The site on this Serratia toxin mixes acidic, polar and hydrophobic side chains across a helical face and the strands beside it. A nanobody that covers such a surface has to shield the greasy parts from water while giving any polar group it buries a suitable partner.

Target sequence: MKQTEMPAFRLTPQAQQDLLAIRHFTIEHWGQAQSRRYLEQLREVMQHLADMPEAGKAHFHDLGEEIRSFPYASHRIYYRSRPAGITVLAILHQAMVPHRHLEQQL

Starting nanobody: EVQLLESGGGEVQPGGSLRLSCAASGFTFSDYSMHWYRQAPGKQREWVSTILSSGLPIYAESVKGRFTISRDNAKNTLYLQMSSLRAEDTAVYYCARSPRRSRVPDVWGQGTLVTVKP

Co-folded model of the target and the binder:
């Protein structure tokens, strides 16, 4: 059984910027240790998506390439498939969903 | 010999709960990511949930909030706590493992049947 090729994720310049913004925000609000832990978890999730690109929700575009998204914690990861993994296009905050949940908590 | 043996399947009414177990043997359990997949009659096997060797759980959107994956490395056992069960959850549920640096399953269990009946 051949498992010599490891699927990988690549980040667009926009996704790199998104990670930097998340790092700055999480350091300021949670501190450096918790920020590092969260970023490590995001990387593990992105690697999982590289191994299993079909895990995310499909979105179709007129450009002929399927964009998928997958939620993790306070963020949603947007990506597309590539021959040996995924390209992460953006990592966006799920502000609309958390605000509805906060109202439910009273 | 590497073995994964699922148990805990059965019949349950909609809205009910079940806990699946997967007993692992023949390998160092804590080194592996563990998965649950399911296959409904006439459909392809679909991913349900993964727990990484680090302990990080990841869920398919269709089950998030209803299912909880966990592992007990001391007992070499993987669990899936299922709640708020629906008819579409009816399937044979499979335990699977993958190496730490790959999340592609390399060993599968034989499966346990979960039936959600009205």
């Amino acid at each position: 059984m051949k498992q010599t090729e490891m699927p990988a994720f690549r980040l667009t310049p926009q996704a790199q910027q998104d990670l930097l913004a998340i790092r700055h925000f999480t350091i300021e609000h949670w501190g450096q240790a918790q920020s590092r832990r969260y970023l490590e978890q995001l990387r593990e999730v992105m690697q999982h998506l590289a191994d299993m690109p079909e895990a995310g929700k499909a979105h179709f575009h007129d450009l002929g390439e399927e964009i998928r998204s997958f939620p993790y914690a306070s963020h949603r990861i947007y990506y597309r498939s590539r021959p040996a993994g995924i390209t992460v296009l953006a990592i966006l905050h799920q502000a609309m969903v958390p605000h509805r949940h906060l109202e439910q908590q009273l | 010999e590497v073995q994964l043996l699922e148990s805990g399947g059965g019949e349950v009414q909609p809205g009910g709960s079940l806990r699946l177990s997967c007993a692992a043997s023949g390998f160092t359990f804590s080194d592996y990511s563990m998965h649950w997949y399911r296959q409904a009659p006439g459909k392809q096997r679909e991913w349900v949930s993964t727990i990484l060797s680090s302990g990080l759980p990841i869920y398919a959107e269709s089950v998030k909030g209803r299912f909880t994956i966990s592992r007990d490395n001391a007992k070499n056992t993987l669990y899936l706590q299922m709640s708020s069960l629906r008819a579409e959850d009816t399937a044979v549920y499979y335990c699977a493992r993958s190496p730490r640096r790959s999340r592609v399953p390399d060993v599968w269990g034989q499966g346990t049947l979960v039936t959600v009946k009205p």

All structures here are computed, as is each verdict on whether a swap strengthens, weakens or maintains binding; nothing is measured. Residues are numbered sequentially along each chain, without an antibody numbering scheme.

In the starting model, the nanobody's W47, T50 and I58 gather around target H48, while its L52, S54 and L56 meet target E44. Framework E61 forms a salt bridge with target R76, and R103 in CDR3 forms one with target D51. Each candidate is made from the current lead and compared with it, beginning with this design.

The first candidate carries V104→L in CDR3, and predicted affinity decreases sharply. The valine has no stable contact with the toxin, yet with leucine the nanobody can no longer be placed reliably. The contacts do not explain this, though a change in loop shape is possible.

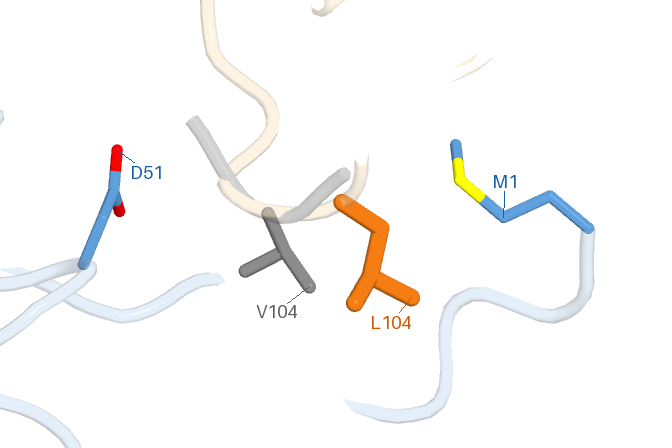
V104→L near target M1 and D51, with the old side chain in gray, the new one in orange and target residues in blue. Throughout, dashed lines are the polar contacts of just the one model drawn; the text counts only contacts that most of the models share.

L52→W + D106→G ranks far worse. In the lead, L52 of CDR2 rests against target E44, and D106 of CDR3 has no lasting partner on the toxin. The variant's binding mode is uncertain. The indole may be too bulky, or glycine may loosen CDR3, but the two effects cannot be separated.

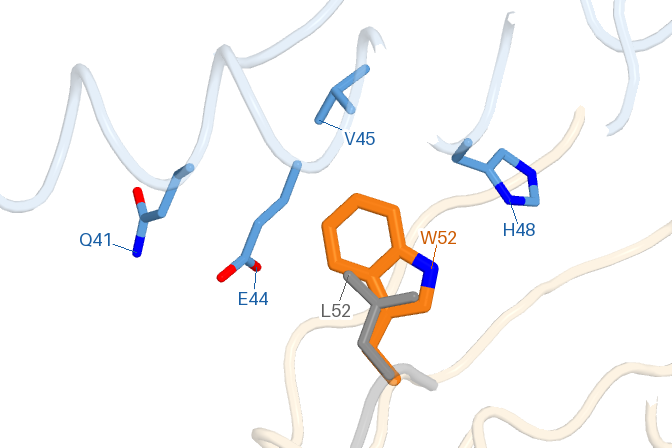
L52→W with target Q41, E44, V45 and H48.

With Y59→W in CDR2, the nanobody is expected to be a weaker binder. The tyrosine only grazes target F70, and the tryptophan variant gives no dependable model of the complex. So marginal a contact says little about why the larger ring is disfavored.

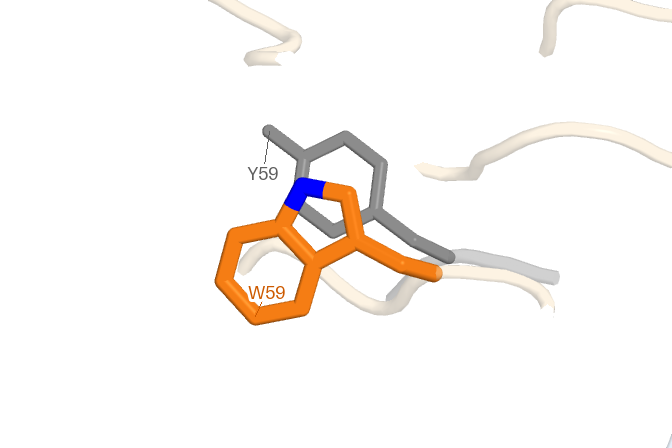
Y59→W, with no target residue close enough to be drawn.

P57→Q + R101→G lowers predicted affinity. P57 in CDR2 makes no persistent contact, whereas R101 in CDR3 lies against target M6. Glycine has no side chain to offer that methionine, and both swaps could make their loops more flexible. These remain inferences, since the variant's placement is unresolved.

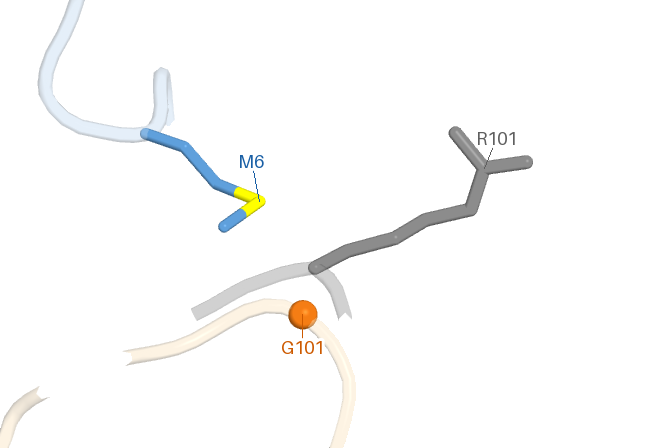
R101→G with target M6.

I58→H in CDR2 makes the modelled interface deteriorate badly. The isoleucine sits against the rings of target H48 and F70, a natural setting for a branched hydrocarbon. Histidine yields no trustworthy bound arrangement, plausibly because it brings a flat, polar ring that needs hydrogen-bond partners into a spot suited to nonpolar packing.

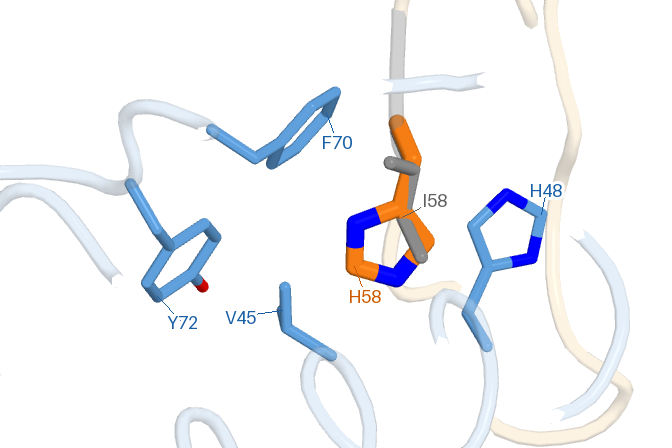
I58→H laid onto the earlier design's pose, with target V45, H48, F70 and Y72.

The CDR2 pair L56→G + Y59→V is expected to be a much weaker binder. L56 spans target Q41, E44 and Y72, while Y59 just brushes target F70. The variant does not settle convincingly on the toxin. Removing the leucine's broad contact is an obvious suspect, although the valine may contribute too.

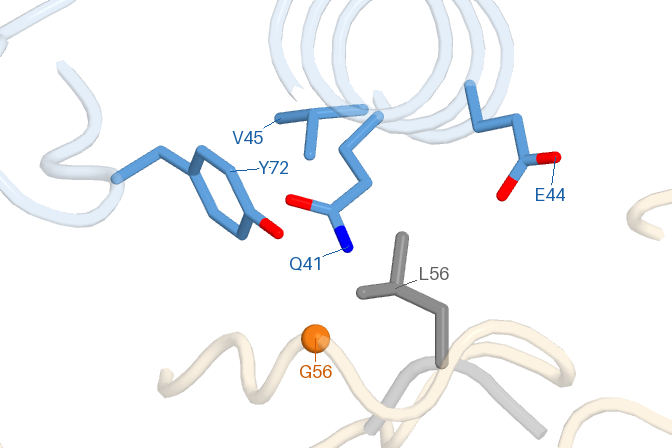
L56→G with target Q41, E44, V45 and Y72.

L56→Y on its own ranks far worse. In place of leucine's fit against target Q41, E44 and Y72, there is no well-defined complex to inspect. A long, rigid aromatic side chain may be hard to accommodate where the leucine lies.

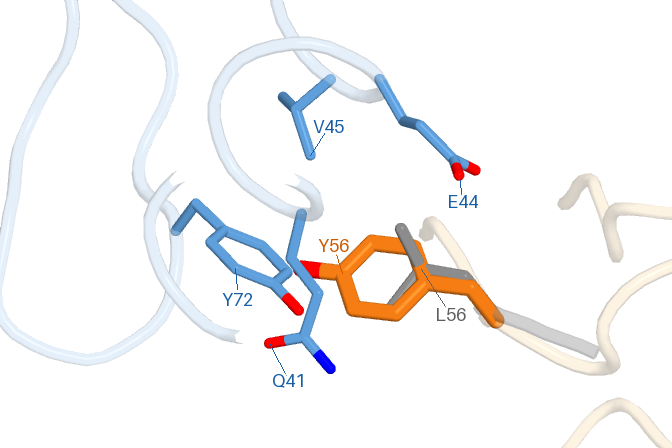
L56→Y laid onto the earlier design's pose, with target Q41, E44, V45 and Y72.

For L52→N, predicted affinity falls steeply. The leucine leans on target E44, and the asparagine variant cannot be positioned with confidence. Polarity alone seems insufficient beside this glutamate: a short, neutral amide gives up nonpolar surface and offers no opposite charge. The starting design is still the current lead.

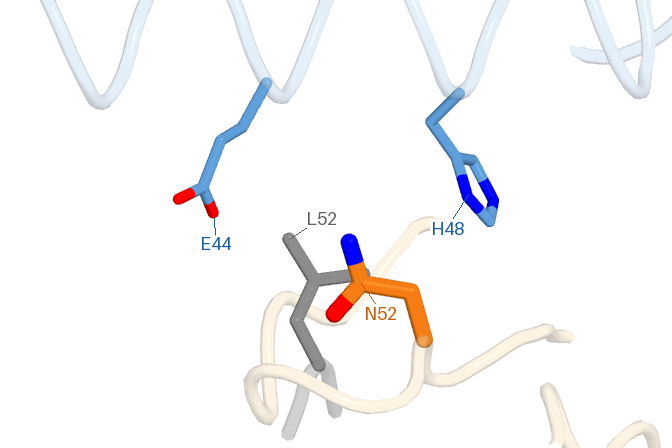
L52→N with target E44 and H48.

With L52→R, predicted affinity increases. Arginine keeps the leucine's contact with target E44 and adds salt bridges to both E44 and D51. These acids lie about two helical turns apart, and a long side chain ending in a broad, positive guanidinium group is well suited to reaching both. The nanobody's R103 loses its packing against target Q47 and H48, but the new charge pairs appear to outweigh that. This candidate becomes the current lead.

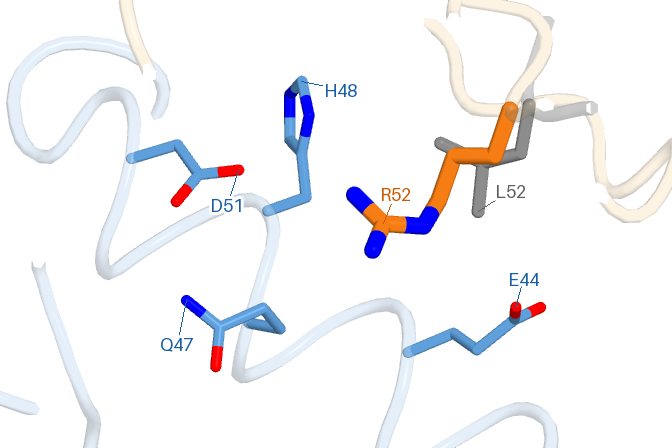
L52→R with target E44, Q47, H48 and D51.

R100→E reverses a charge in CDR3, and the modelled interface improves. Neither side chain holds a steady contact with the toxin, so the visible changes are in the neighbors. The nanobody's R101 gains a hydrogen bond to the backbone of target P7, and its R103 gains one to the backbone of target P83 while ceasing to pack against D51. Less repulsion within this arginine-rich loop may let it lie differently. E100 is carried forward with R52.

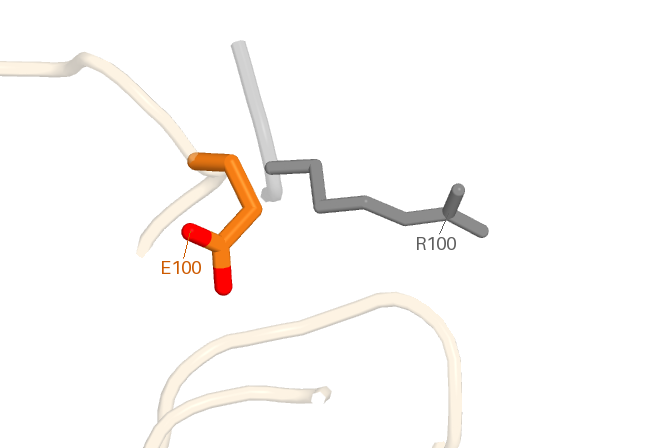
R100→E, with no target residue near enough to be shown.

T50→E in CDR2 is expected to give a far weaker binder. The compact threonine is tucked against target H48, and no credible complex emerges with glutamate. The longer side chain may not fit, and its negative charge would face a helix that already carries target E44 and D51.

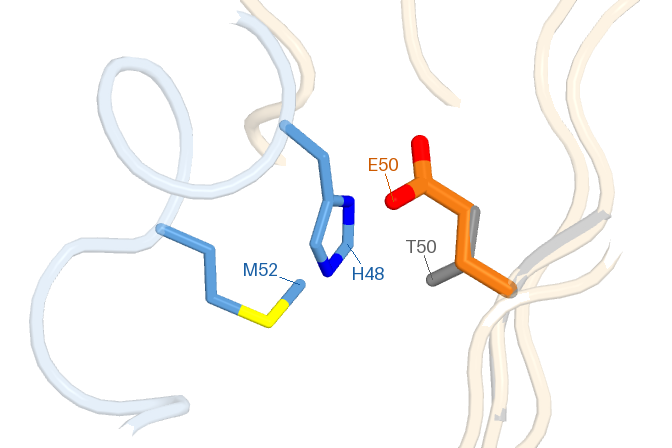
T50→E laid onto the earlier design's pose, with target H48 and M52.

L56→I + S102→I brings a large decrease in predicted affinity. In the current lead, L56 touches target Q41 and E44, and S102 in CDR3 skims target P7 and D51. The variant's position is too uncertain to read contacts from. Isoleucine branches closer to the backbone than leucine and is bulkier and greasier than serine, so either swap could be responsible.

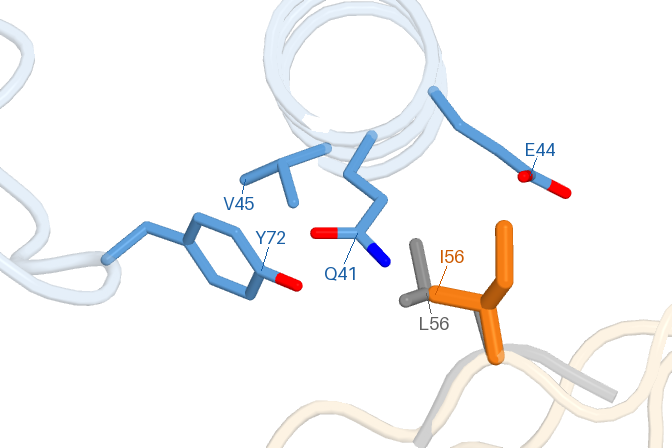
L56→I laid onto the earlier design's pose, with target Q41, E44, V45 and Y72.

The candidate with T50→L ranks far below the lead. Threonine's contact with target H48 again gives way to a complex that cannot be modelled reliably. Since a charged and a hydrophobic replacement both fare badly, limited room is a reasonable common explanation, although threonine's hydroxyl or branching may also matter.

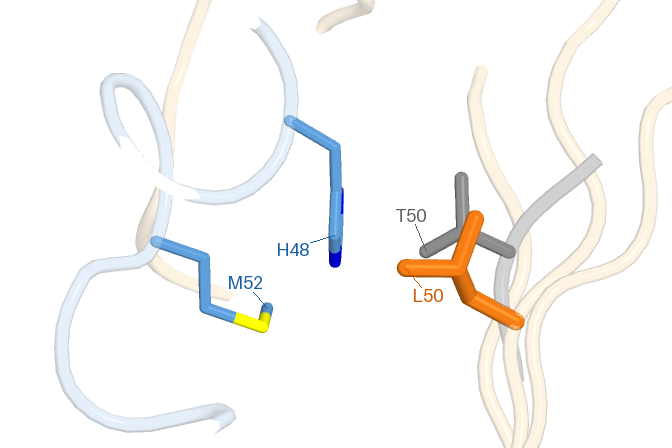
T50→L with target H48 and M52.

S33→H + P105→L is expected to be a stronger binder. In CDR1, serine has no regular contact, and histidine reaches just far enough to graze target D51. Position 105 in CDR3 has no steady partner before or after. Elsewhere, framework Y37 now meets target M52, and R103 regains its packing against target D51. This suggests a subtle reseating of the nanobody, for which neither swap can take sole credit. Both join the current lead.

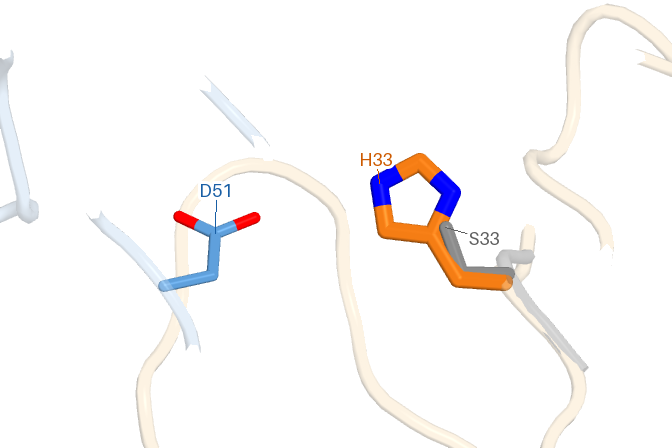
S33→H with target D51.

L56→Y, made this time on the updated lead, ranks worse. Tyrosine retains the leucine's contacts with target Q41 and E44 and extends to V45, while the nanobody's R52 picks up target Q47. These additions do not account for the decline. Tyrosine loses to leucine in both backgrounds, which suggests that its extra reach comes at some cost in fit.

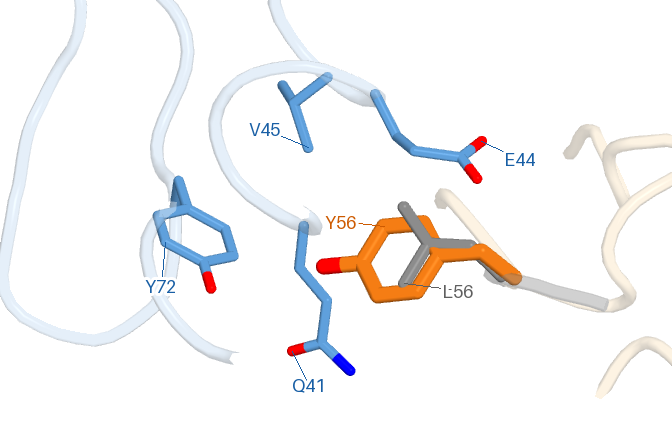
L56→Y with target Q41, E44, V45 and Y72.

R52→L restores the starting residue, and the modelled interface deteriorates severely. Leucine still lies against target E44 and H48, as arginine does in the lead, but the salt bridges to E44 and D51 are gone. The loss spreads: the nanobody's Y37, W47 and I58 part from target M52, H48 and V45, respectively. The charge pairs therefore seem to help hold the neighboring hydrophobic surface in place.

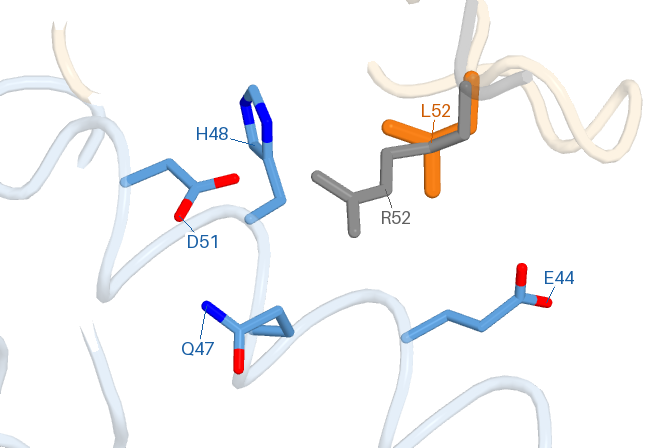
R52→L with target E44, Q47, H48 and D51.

With R101→Y + S102→K in CDR3, predicted affinity decreases. R101 lies along target M6 and Q47 and hydrogen-bonds to the backbone of P7, whereas tyrosine manages only a glancing touch on target Q3. Lysine gives up serine's light contact with target P7 and D51 and finds no stable partner. Moving the positive charge one place along the loop apparently does not replace what the arginine provides, though the swaps are not tested separately.

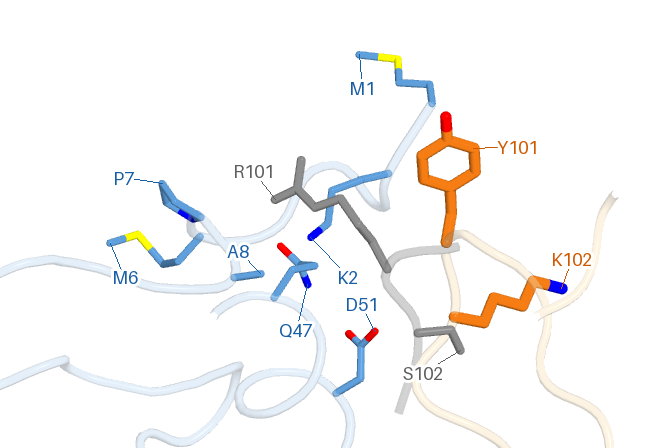
R101→Y + S102→K with target M1, K2, M6, P7, A8, Q47 and D51.

H33→E + R52→S ranks much worse. In the lead, H33 sits at the edge of target D51, and R52 bridges target E44 and D51 while touching H48. The variant has no clear binding geometry. Serine cannot form those salt bridges, and glutamate would put a negative charge near target D51, so both swaps plausibly work against this acidic patch.

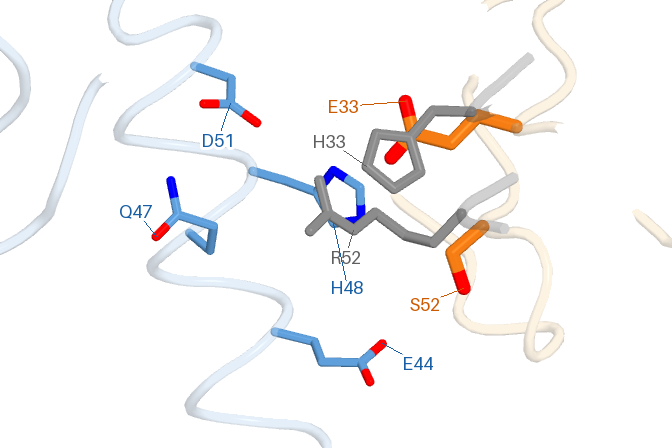
H33→E + R52→S with target E44, Q47, H48 and D51.

R52→A causes a steep drop in predicted affinity. Alanine keeps a contact with target H48 but loses arginine's hold on E44 and D51. The nanobody's Y37 also leaves target M52, and its W47 and T50 leave target H48. New contacts from H33 to target H48 and from L56 to target Y72 do not compensate. As with leucine, removing the charge appears to unsettle the surrounding packing, and the lead keeps R52.

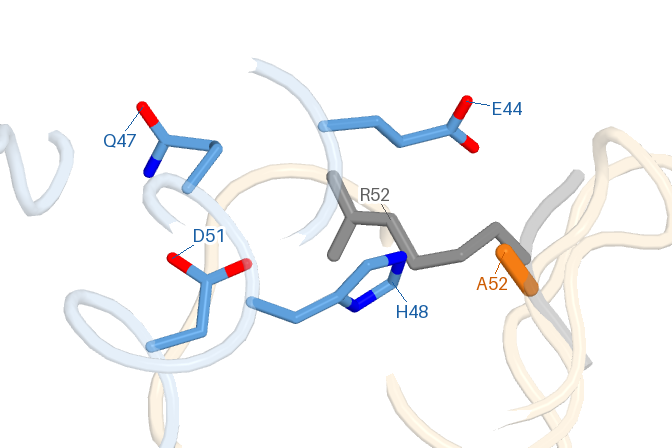
R52→A with target E44, Q47, H48 and D51.

The best design overall carries S33→H + L52→R + R100→E + P105→L. It ranks far better than the start, and its interface is predicted with confidence.

Final nanobody: EVQLLESGGGEVQPGGSLRLSCAASGFTFSDYHMHWYRQAPGKQREWVSTIRSSGLPIYAESVKGRFTISRDNAKNTLYLQMSSLRAEDTAVYYCARSPERSRVLDVWGQGTLVTVKP

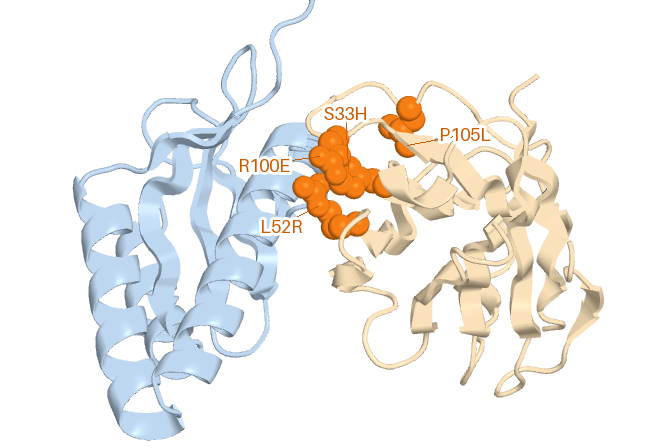
The whole final complex, with the target in pale blue, the nanobody in pale orange and the side chains that differ from the start as orange spheres.

The predictions favor, most clearly, a long, positively charged side chain at nanobody position 52. Arginine there pairs with both target E44 and D51, and every neutral residue tried ranks below it. Around that charge they favor closely fitted packing from CDR2: a small threonine at 50 against target H48, leucine at 56 against target Q41 and E44, and a nonpolar isoleucine at 58 against target V45, H48 and F70.

The framework completes the modelled interface, with aromatic W47 on target H48, M52, A55 and F70, Y37 on target M52, and acidic E61 paired with target R76. In CDR2, S54 hydrogen-bonds to target E44. These nanobody positions are not varied, so their value rests on the model's contacts alone. In CDR3, the preferred design has R101 reaching target M6, Q47 and the P7 backbone, R103 against target P7 and D51, and glutamate in place of arginine at 100. H33 and L105 are supported only as a pair.

The predictions disfavor losing the arginine at nanobody position 52, larger side chains at 50, tyrosine at 56 and histidine at 58. They also argue for keeping Y59 and V104, where even conservative swaps lower predicted affinity despite little or no direct contact with the toxin.